# Side-chain swaps in a minibinder against a PH domain

A tyrosine, flanked by an asparagine and an isoleucine, sits where a strand gives way to a loop in the target, a PH domain-containing protein from Euteleostomi. This loop and the neighbouring strands formed the site for a helical minibinder of 94 residues. All structures and binding effects described here were estimated by computation and would have to be confirmed by experiment.

Target sequence: MSDNQSWNSSGSEEEPETEFGPPVERCGVLSKWTNYIHGWQDRWVVMKNNTLSYYKSEDETEYGCRGSICLSKAVITPHDFDECRFDISVNDSVWYLRAQDPDHRQQWIDAIEQHKVGSPVFTCPS

Starting binder sequence: GLSEAQVERIVRDDEALNRSKRRLMRLIAAEVGPHPRLRREFERTLALIFRAVEEQDENGSRAEQRRFKRIYVRRFRSLARIHRELVALRRAAQ

Computed backbone of the complex, before any changes:
Amino acid sequence: MSDNQSWNSSGSEEEPETEFGPPVERCGVLSKWTNYIHGWQDRWVVMKNNTLSYYKSEDETEYGCRGSICLSKAVITPHDFDECRFDISVNDSVWYLRAQDPDHRQQWIDAIEQHKVGSPVFTCPS
Amino acid sequence: GLSEAQVERIVRDDEALNRSKRRLMRLIAAEVGPHPRLRREFERTLALIFRAVEEQDENGSRAEQRRFKRIYVRRFRSLARIHRELVALRRAAQ
């Protein structure tokens, strides 16, 4: 159960290795805090067009968006004690997100920060 | 502001309480049927909780999330009382 995972994940994502160029797009599963009854729920998360959006599943990306956040003024904060958690805040709004492990958390944070650098102001519909 | 350690402890405890809260609802549901007054109180309390779930925006402001947390705490205190009464009734019947 152990030695194939590190090789199976390589190259399956669009790489954020661009120095300065088009904004990086990324999608995948993150857990998102919902409320004190349902807690953390897995969501299909999509980053493109300076926006982070989430859906109940990959199958609902056409009309099932459950929320979106404009990244141009977003603050991303890694959580000090939950190594899988990071928070995204814009104005009064906050999303609490959790990746499957600390490496995936860092991949998401790096991708979001690189996406923000590649996206000039006024690219968000808000 | 508040220390990060204090915030983390609260969030960690809330996840444990959320699991315990779901268990509490199941325990009450399993025993409340024969007790009409407690059953009505339980059903009313559940309706208020799930109405709050429908009303709450999971992407809302920190202030809105705190407002709903207070609502849930109040309603779970009611559930805890109902459960204590059911436990007492069960013990009196043994």
């Amino acid at each position: 159960m152990s030695d194939n995972q590190s090789w199976n994940s390589s190259g399956s994502e669009e790489e954020p290795e661009t120095e300065f160029g088009p904004p990086v797009e990324r999608c995948g599963v993150l857990s998102k805090w919902t409320n004190y009854i349902h807690g953390w729920q897995d969501r299909w998360v999509v980053m493109k067009n300076n926006t982070l959006s989430y859906y109940k599943s990959e199958d609902e990306t056409e009309y099932g968006c459950r929320g979106s956040i404009c990244l141009s003024k977003a603050v991303i904060t890694p959580h000090d004690f939950d190594e899988c958690r990071f928070d995204i805040s814009v104005n009064d709004s906050v999303w609490y997100l959790r990746a499957q492990d600390p490496d995936h958390r860092q991949q998401w944070i790096d991708a979001i920060e690189q996406h923000k650098v590649g996206s000039p102001v006024f690219t968000c519909p808000s | 502001g508040l220390s990060e350690a204090q915030v983390e402890r609260i969030v960690r405890d809330d996840e444990a309480l959320n699991r315990s809260k779901r268990r509490l609802m199941r325990l009450i549901a399993a025993e409340v049927g024969p007790h009409p007054r407690l059953r009505r109180e339980f059903e009313r309390t559940l309706a208020l909780i799930f109405r709050a779930v429908e009303e709450q925006d999971e992407n809302g402001s920190r202030a809105e999330q705190r407002r709903f947390k207070r609502i849930y705490v109040r309603r779970f205190r009611s559930l805890a009382r109902i459960h204590r009464e059911l436990v007492a009734l069960r013990r009196a019947a043994q």

In the starting model, binder helices 2, 3 and 4 surrounded that tyrosine, target Tyr36, and its neighbour Ile37. The binder loop between helices 3 and 4 reached target Lys32, Arg43, Tyr54 and Trp95. Each variant was built from, and compared with, the best design up to that point, called the parent sequence. All swaps were in the binder.

## 1. Glu4Trp + Lys69Glu

Glu4Trp + Lys69Glu left the prediction essentially unchanged. Position 4, in helix 1, had no lasting target contact with either side chain. In helix 4, Lys69 had rested against target Tyr36, whereas glutamate did not. New contacts elsewhere, including binder Leu17 against target Ile37, may have compensated. The starting design remained the parent sequence.

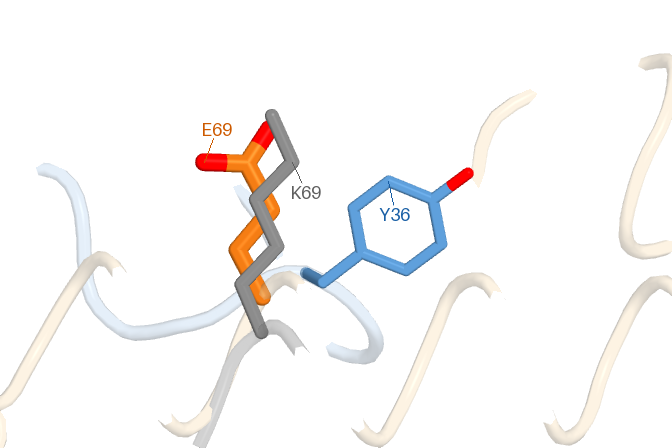
Lys69Glu beside target Tyr36, with the old side chain gray, the new one orange and target residues blue, as in all close-ups. Only one of the repeated predictions is pictured each time, with dashes for its possible hydrogen bonds; the text counts only contacts that most of the models share.

## 2. Asn18Ser + Gln65Pro

The predicted effect of Asn18Ser + Gln65Pro was strongly negative, and no reliable binding arrangement emerged. Asn18, in helix 2, had lain against target Tyr36, while Gln65 had only grazed target Trp33, Val94 and Tyr96. Proline lacks the backbone NH that a helix uses for hydrogen bonding, so disruption of helix 4 was a plausible cause. Neither swap was kept.

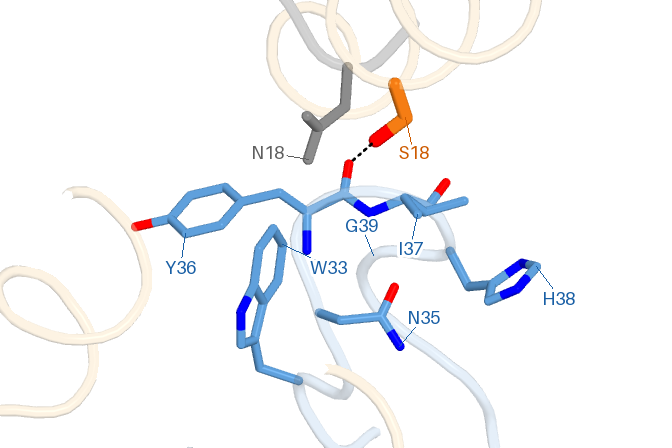
Asn18Ser with target Trp33 and the stretch from Asn35 to Gly39.

## 3. Asp14Val + Tyr72Trp

Asp14Val + Tyr72Trp came out behind in the prediction, with the binder's placement uncertain. Asp14, in helix 2, had been marginally in contact with target Tyr36, and Tyr72, in helix 4, had leaned on both Tyr36 and Ile37. The larger tryptophan may have fitted poorly there, although valine also removed a charge and is less suited to helices. The parent sequence stood.

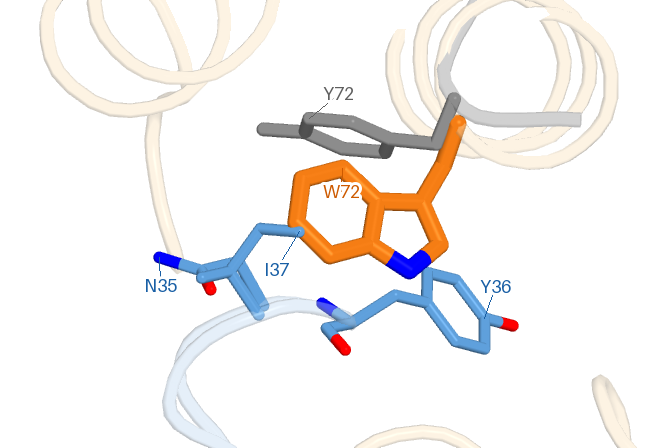
Tyr72Trp, overlaid on the parent's pose, with target Asn35, Tyr36 and Ile37.

## 4. Asn18Ile + Arg22Ile

With Asn18Ile + Arg22Ile, both in helix 2, the modelled interface improved. Ile18 retained the contact with target Tyr36 and also reached Trp33. Ile22 made no steady contact, giving up the arginine's hydrogen bonds to the backbone of target Ile37 and His38. Added nonpolar contact, including binder Phe76 against target Tyr36, may have outweighed that loss. Both swaps entered the parent sequence.

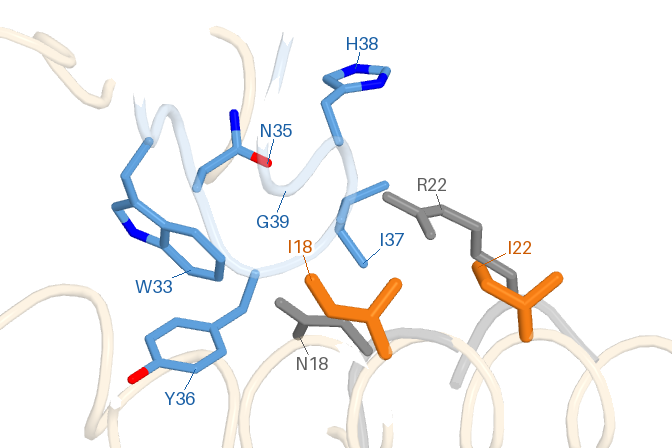
Asn18Ile and Arg22Ile with target Trp33, Tyr36, Ile37 and His38.

## 5. Glu15Asp + Lys21Leu

Glu15Asp + Lys21Leu came out far ahead in the prediction. The contacts did not explain the gain: the shorter Asp15 only brushed target Trp40, against which glutamate had packed, and Leu21 just reached target Tyr36 and Ile37, where lysine had made no lasting contact. Some packing elsewhere was even lost. Both helix 2 swaps were carried forward.

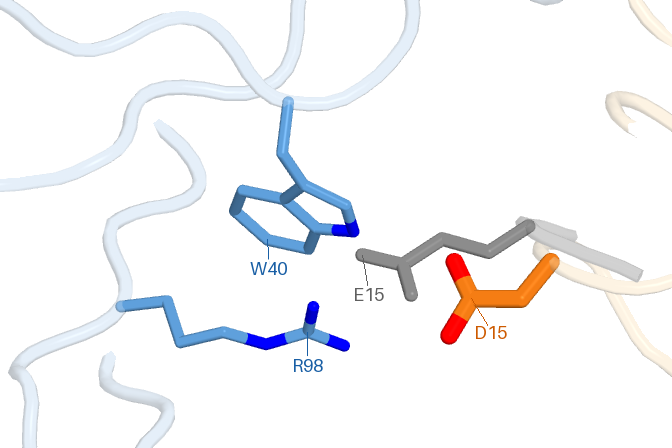
Glu15Asp with target Trp40 and Arg98.

## 6. Asp14His + Ser61Asn

The modelled interface deteriorated sharply with Asp14His + Ser61Asn. In this parent sequence, Asp14 lay against target Tyr36 and hydrogen-bonded to it. Histidine did the same and also met target Trp33. In the binder loop, Asn61 preserved serine's packing and backbone hydrogen bond with target Asp92. These contacts offered no clear reason for the decline, and the variant was dropped.

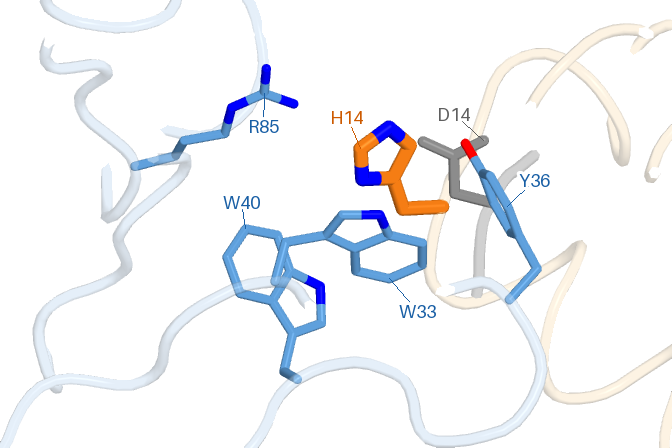
Asp14His with target Trp33, Tyr36, Trp40 and Arg85.

## 7. Glu58Lys + Gln65Arg

For Glu58Lys + Gln65Arg, the predicted effect was strongly negative, and the binder could not be placed with confidence. Glu58, in the binder loop, had formed salt bridges with target Lys32 and Arg43 and a hydrogen bond with Tyr54. Lysine would bring positive charge to an already positive patch, a likely source of repulsion. Arginine also replaced a glutamine that had rested on target Tyr96. Both swaps were discarded.

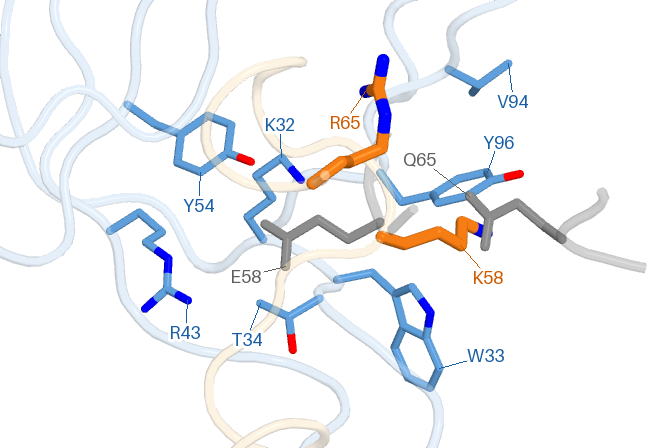
Glu58Lys and Gln65Arg with target Lys32, Arg43, Tyr54, Val94 and Tyr96.

## 8. Asp15Arg + Val53Ile

Asp15Arg + Val53Ile fell behind the parent sequence in the prediction. Arg15 lost aspartate's light contact with target Trp40, while Ile53, in helix 3, met target Ile37 just as valine had. A positive side chain may be unwelcome at position 15, which lay near target Arg98, but the extra bulk at 53 could also have mattered. Neither swap was adopted.

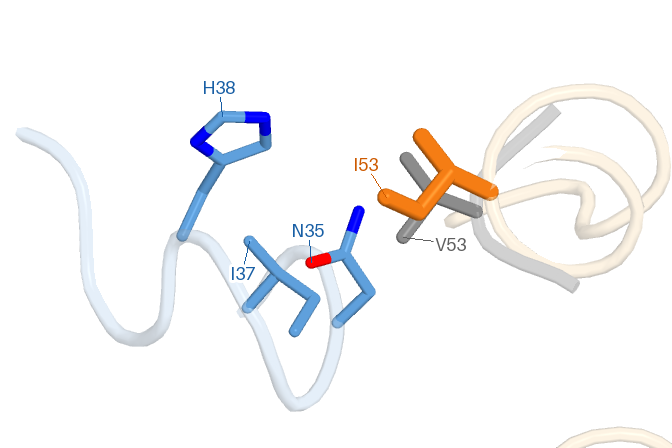
Val53Ile with target Asn35, Ile37 and His38.

## 9. Gln56Asn + Asn59Met

Gln56Asn + Asn59Met, both in the binder loop, had a large negative predicted effect and gave no dependable model of the complex. Gln56 had only skimmed target Thr34 and Asn35. Asn59, however, had hydrogen-bonded to target Lys32, Tyr54 and Trp95. Methionine cannot reproduce an amide's donor and acceptor pattern, making that swap the likelier cause. The parent sequence was retained.

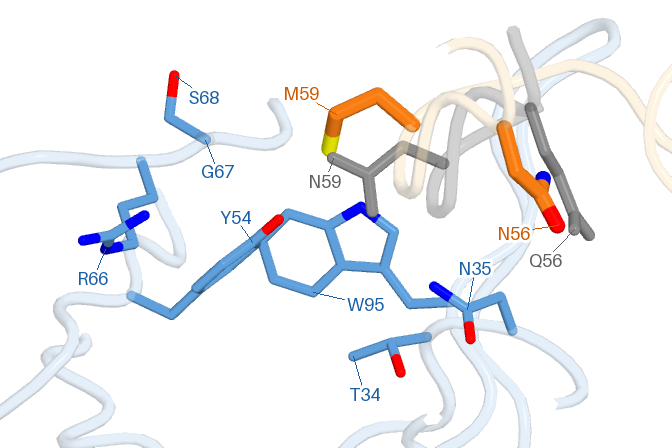
Gln56Asn and Asn59Met with target Thr34, Asn35, Tyr54, Arg66 and Trp95.

## 10. Leu21Phe + Ile49Val

Under Leu21Phe + Ile49Val, the modelled interface deteriorated markedly. Phe21 lost leucine's slight contacts with target Tyr36 and Ile37. In helix 3, Ile49 had sat against target Ile37, which valine, one carbon smaller, scarcely reached. Looser packing around Ile37 may have cost more than new contacts with target Trp33, Thr34 and Asn35 returned. The variant was set aside.

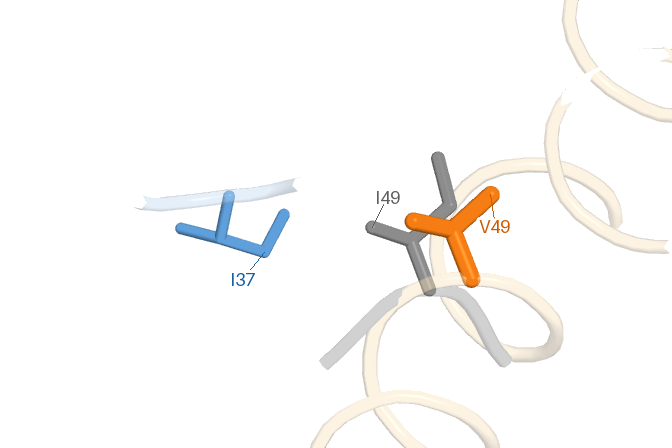
Ile49Val beside target Ile37.

## 11. Ile49Asn + Tyr72Arg

Ile49Asn + Tyr72Arg came out far behind in the prediction, without a well-defined bound position. Ile49 had covered target Ile37, and Tyr72 had lain against target Tyr36. A polar amide and a charged, flexible arginine probably complemented this hydrophobic and aromatic surface poorly. The parent sequence did not change.

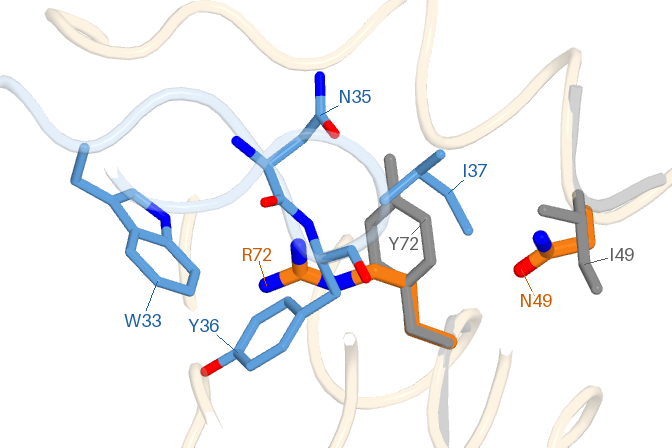
Ile49Asn and Tyr72Arg, overlaid on the parent's pose, with target Trp33, Asn35, Tyr36 and Ile37.

## 12. Asp14Leu + Ile18Val

The prediction for Asp14Leu + Ile18Val was strongly negative, and the docking was uncertain. Leucine could not supply the side-chain hydrogen bond from Asp14 to target Tyr36, which may have contributed. Valine trimmed an isoleucine that had touched target Trp33 and Tyr36. The two helix 2 effects could not be separated, and neither swap was kept.

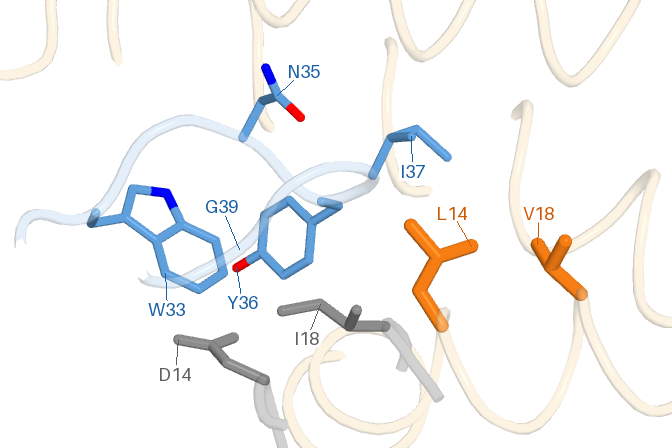
Asp14Leu and Ile18Val, overlaid on the parent's pose, with target Trp33, Tyr36 and Ile37.

## 13. Ile18Ser + Gln65Met

Ile18Ser + Gln65Met had a positive predicted effect. Ser18 gave up target Trp33 but stayed against Tyr36 and hydrogen-bonded to its backbone. Met65 extended glutamine's contact with target Tyr96 to include Val94, a surface suited to a flexible nonpolar chain. Binder Asp15 and Asn59 also gained hydrogen bonds, to target Trp40 and the Arg66 backbone respectively. Serine's acceptance here pointed further to proline as the problem in variant 2. This became the parent sequence.

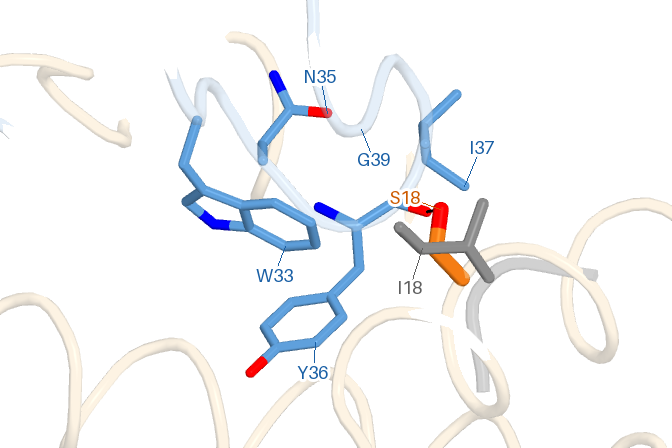
Ile18Ser with target Trp33, Asn35, Tyr36, Ile37 and Gly39.

## 14. Glu58Asp + Tyr72His

Glu58Asp + Tyr72His caused a large deterioration of the modelled interface. Asp58 still hydrogen-bonded to target Tyr54 but lost the salt bridges to Lys32 and Arg43, and neighbouring binder Asn59 lost its hydrogen bonds to target Lys32 and Tyr54. His72 remained against target Tyr36. Negative charge at 58 thus appeared insufficient without glutamate's reach. The variant was not pursued.

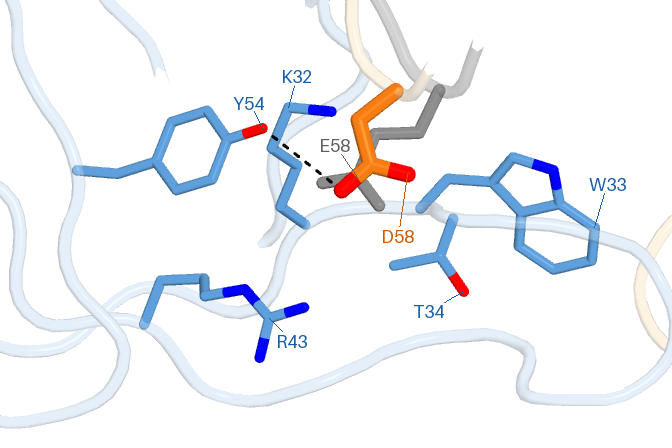
Glu58Asp with target Lys32, Thr34, Arg43 and Tyr54.

## 15. Ser18Trp + Glu58Leu

With Ser18Trp + Glu58Leu, the design came out far behind in the prediction and had no trustworthy placement. Leucine offered no charge to pair with target Lys32 and Arg43. Tryptophan put a bulky ring where serine had bonded to the backbone of target Tyr36. Either change could have disturbed the interface, and both were discarded.

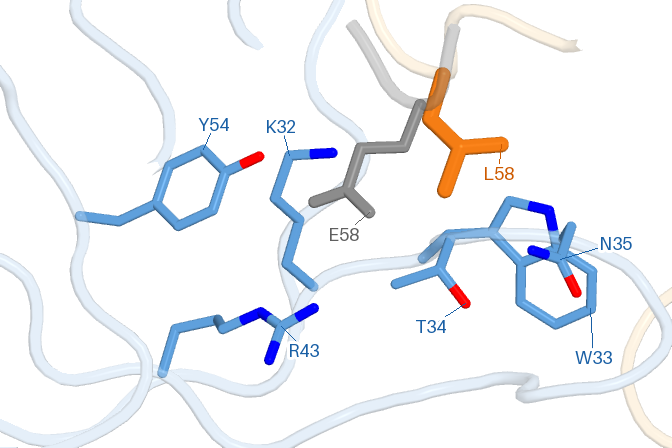
Glu58Leu, overlaid on the parent's pose, with target Lys32, Thr34, Arg43 and Tyr54.

## 16. Asp14Asn + Glu58Arg

The predicted effect of Asp14Asn + Glu58Arg was strongly negative, and the binding geometry was unresolved. Asparagine could in principle have preserved the hydrogen bond from position 14 to target Tyr36. Arginine, like lysine earlier, reversed the charge facing target Lys32 and Arg43 and was the more probable cause. The parent sequence was kept.

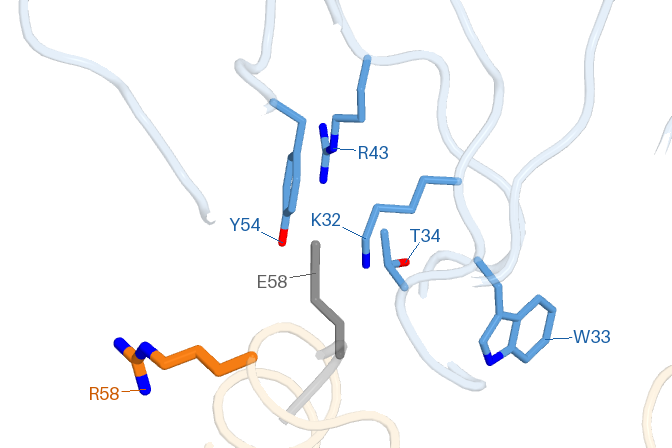
Glu58Arg with target Lys32, Thr34, Arg43 and Tyr54.

## 17. Asn59Trp + Gly60His

The modelled interface deteriorated with Asn59Trp + Gly60His. Trp59 lay against target Trp33, Asn35 and Tyr36, abandoning the asparagine's hydrogen bonds. His60 kept glycine's backbone bond to target Val94 and took up contacts with Tyr54 and Trp95. Binder Glu58 and Ser61 lost backbone hydrogen bonds, and Asp15 lost a salt bridge to target Arg98. The rearranged loop apparently compensated only in part, and the swaps were dropped.

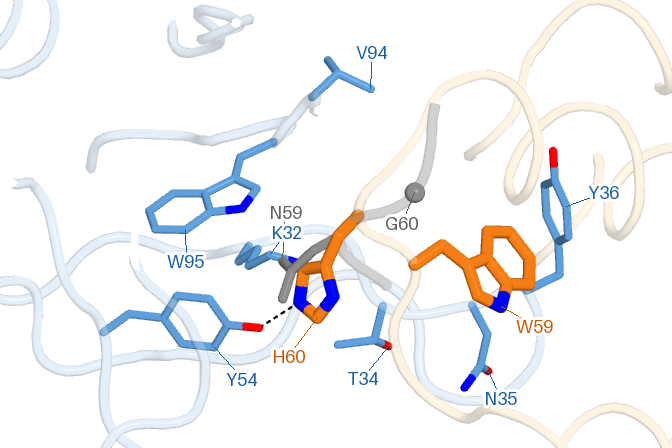
Asn59Trp and Gly60His with target Lys32, Asn35, Tyr36, Tyr54, Val94 and Trp95.

## 18. Asp15Ser + Glu58Ile

Asp15Ser + Glu58Ile trailed far behind in the prediction. Ser15 retained only a faint contact with target Trp40, losing aspartate's hydrogen bond to it and the salt bridge to Arg98. Ile58 held none of glutamate's target contacts. Removing both acidic partners of the target's basic residues probably accounted for the decline. Neither swap was retained.

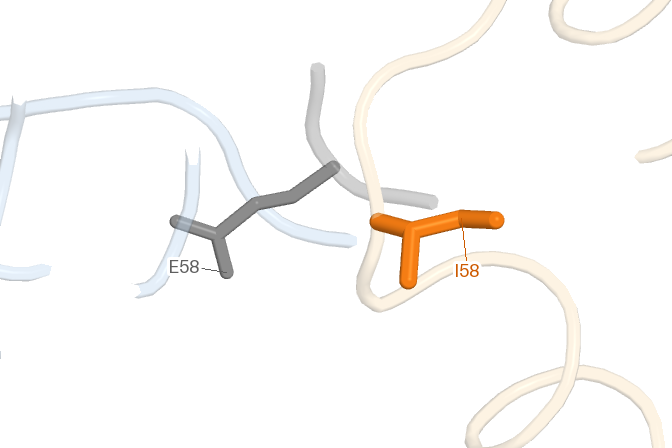
Glu58Ile, with the parent binder overlaid on the variant's pose and no target residue near enough to be drawn.

## 19. Ser18Asn + Ile22Arg

Ser18Asn + Ile22Arg, which restored two starting residues, had a roughly neutral predicted effect. Asn18 stayed against target Tyr36 and hydrogen-bonded to the backbone of both Tyr36 and Ile37. Arg22 exchanged the packing that Ile22 now made with target Ile37 for a backbone hydrogen bond. This loop seemed to accept either pair of side chains, and the parent sequence stayed in place.

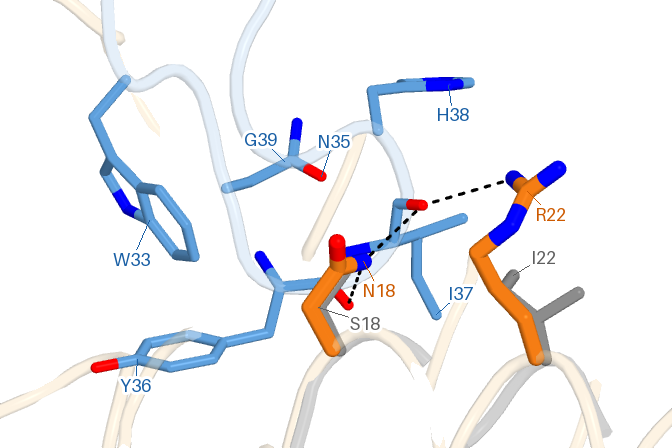
Ser18Asn and Ile22Arg with target Tyr36, Ile37, His38 and Gly39.

## What the predictions favored against this target

The best design was variant 13, carrying Glu15Asp + Asn18Ser + Lys21Leu + Arg22Ile + Gln65Met relative to the start. It came out far ahead of the starting design in the prediction, with a confidently modelled interface.

Final binder sequence: GLSEAQVERIVRDDDALSRSLIRLMRLIAAEVGPHPRLRREFERTLALIFRAVEEQDENGSRAEMRRFKRIYVRRFRSLARIHRELVALRRAAQ

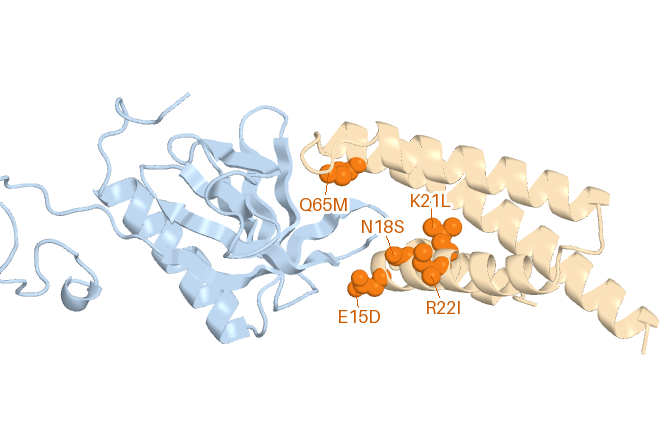
The final complex, with the target pale blue, the binder pale orange and side chains differing from the start as orange spheres.

Because swaps were always paired, individual preferences were inferred. The most consistent was for binder Glu58, whose charge and length suited target Lys32 and Arg43. Every variant with a shorter, nonpolar or positive residue there came out far behind in the prediction. Beside it, the predictions favored the compact amide of Asn59 for bonding to target Lys32, Tyr54 and Trp95, with Gly60 and Ser61 pairing through their backbones with target Val94 and Asp92.

Around target Tyr36 and Ile37, the predictions favored hydrophobic Ile49 and Val53, aromatic Tyr72 and hydrogen-bonding Asp14, with leucine nearby at 21. Positions 18 and 22 were more permissive, accepting serine with isoleucine or asparagine with arginine. Acidic Asp15 suited target Trp40 and Arg98, and nonpolar Met65 suited target Val94 and Tyr96. The predictions argued against positive charge at binder positions 15 and 58, large hydrophobic residues at 59, smaller or polar residues at 49, and proline at 65 within helix 4.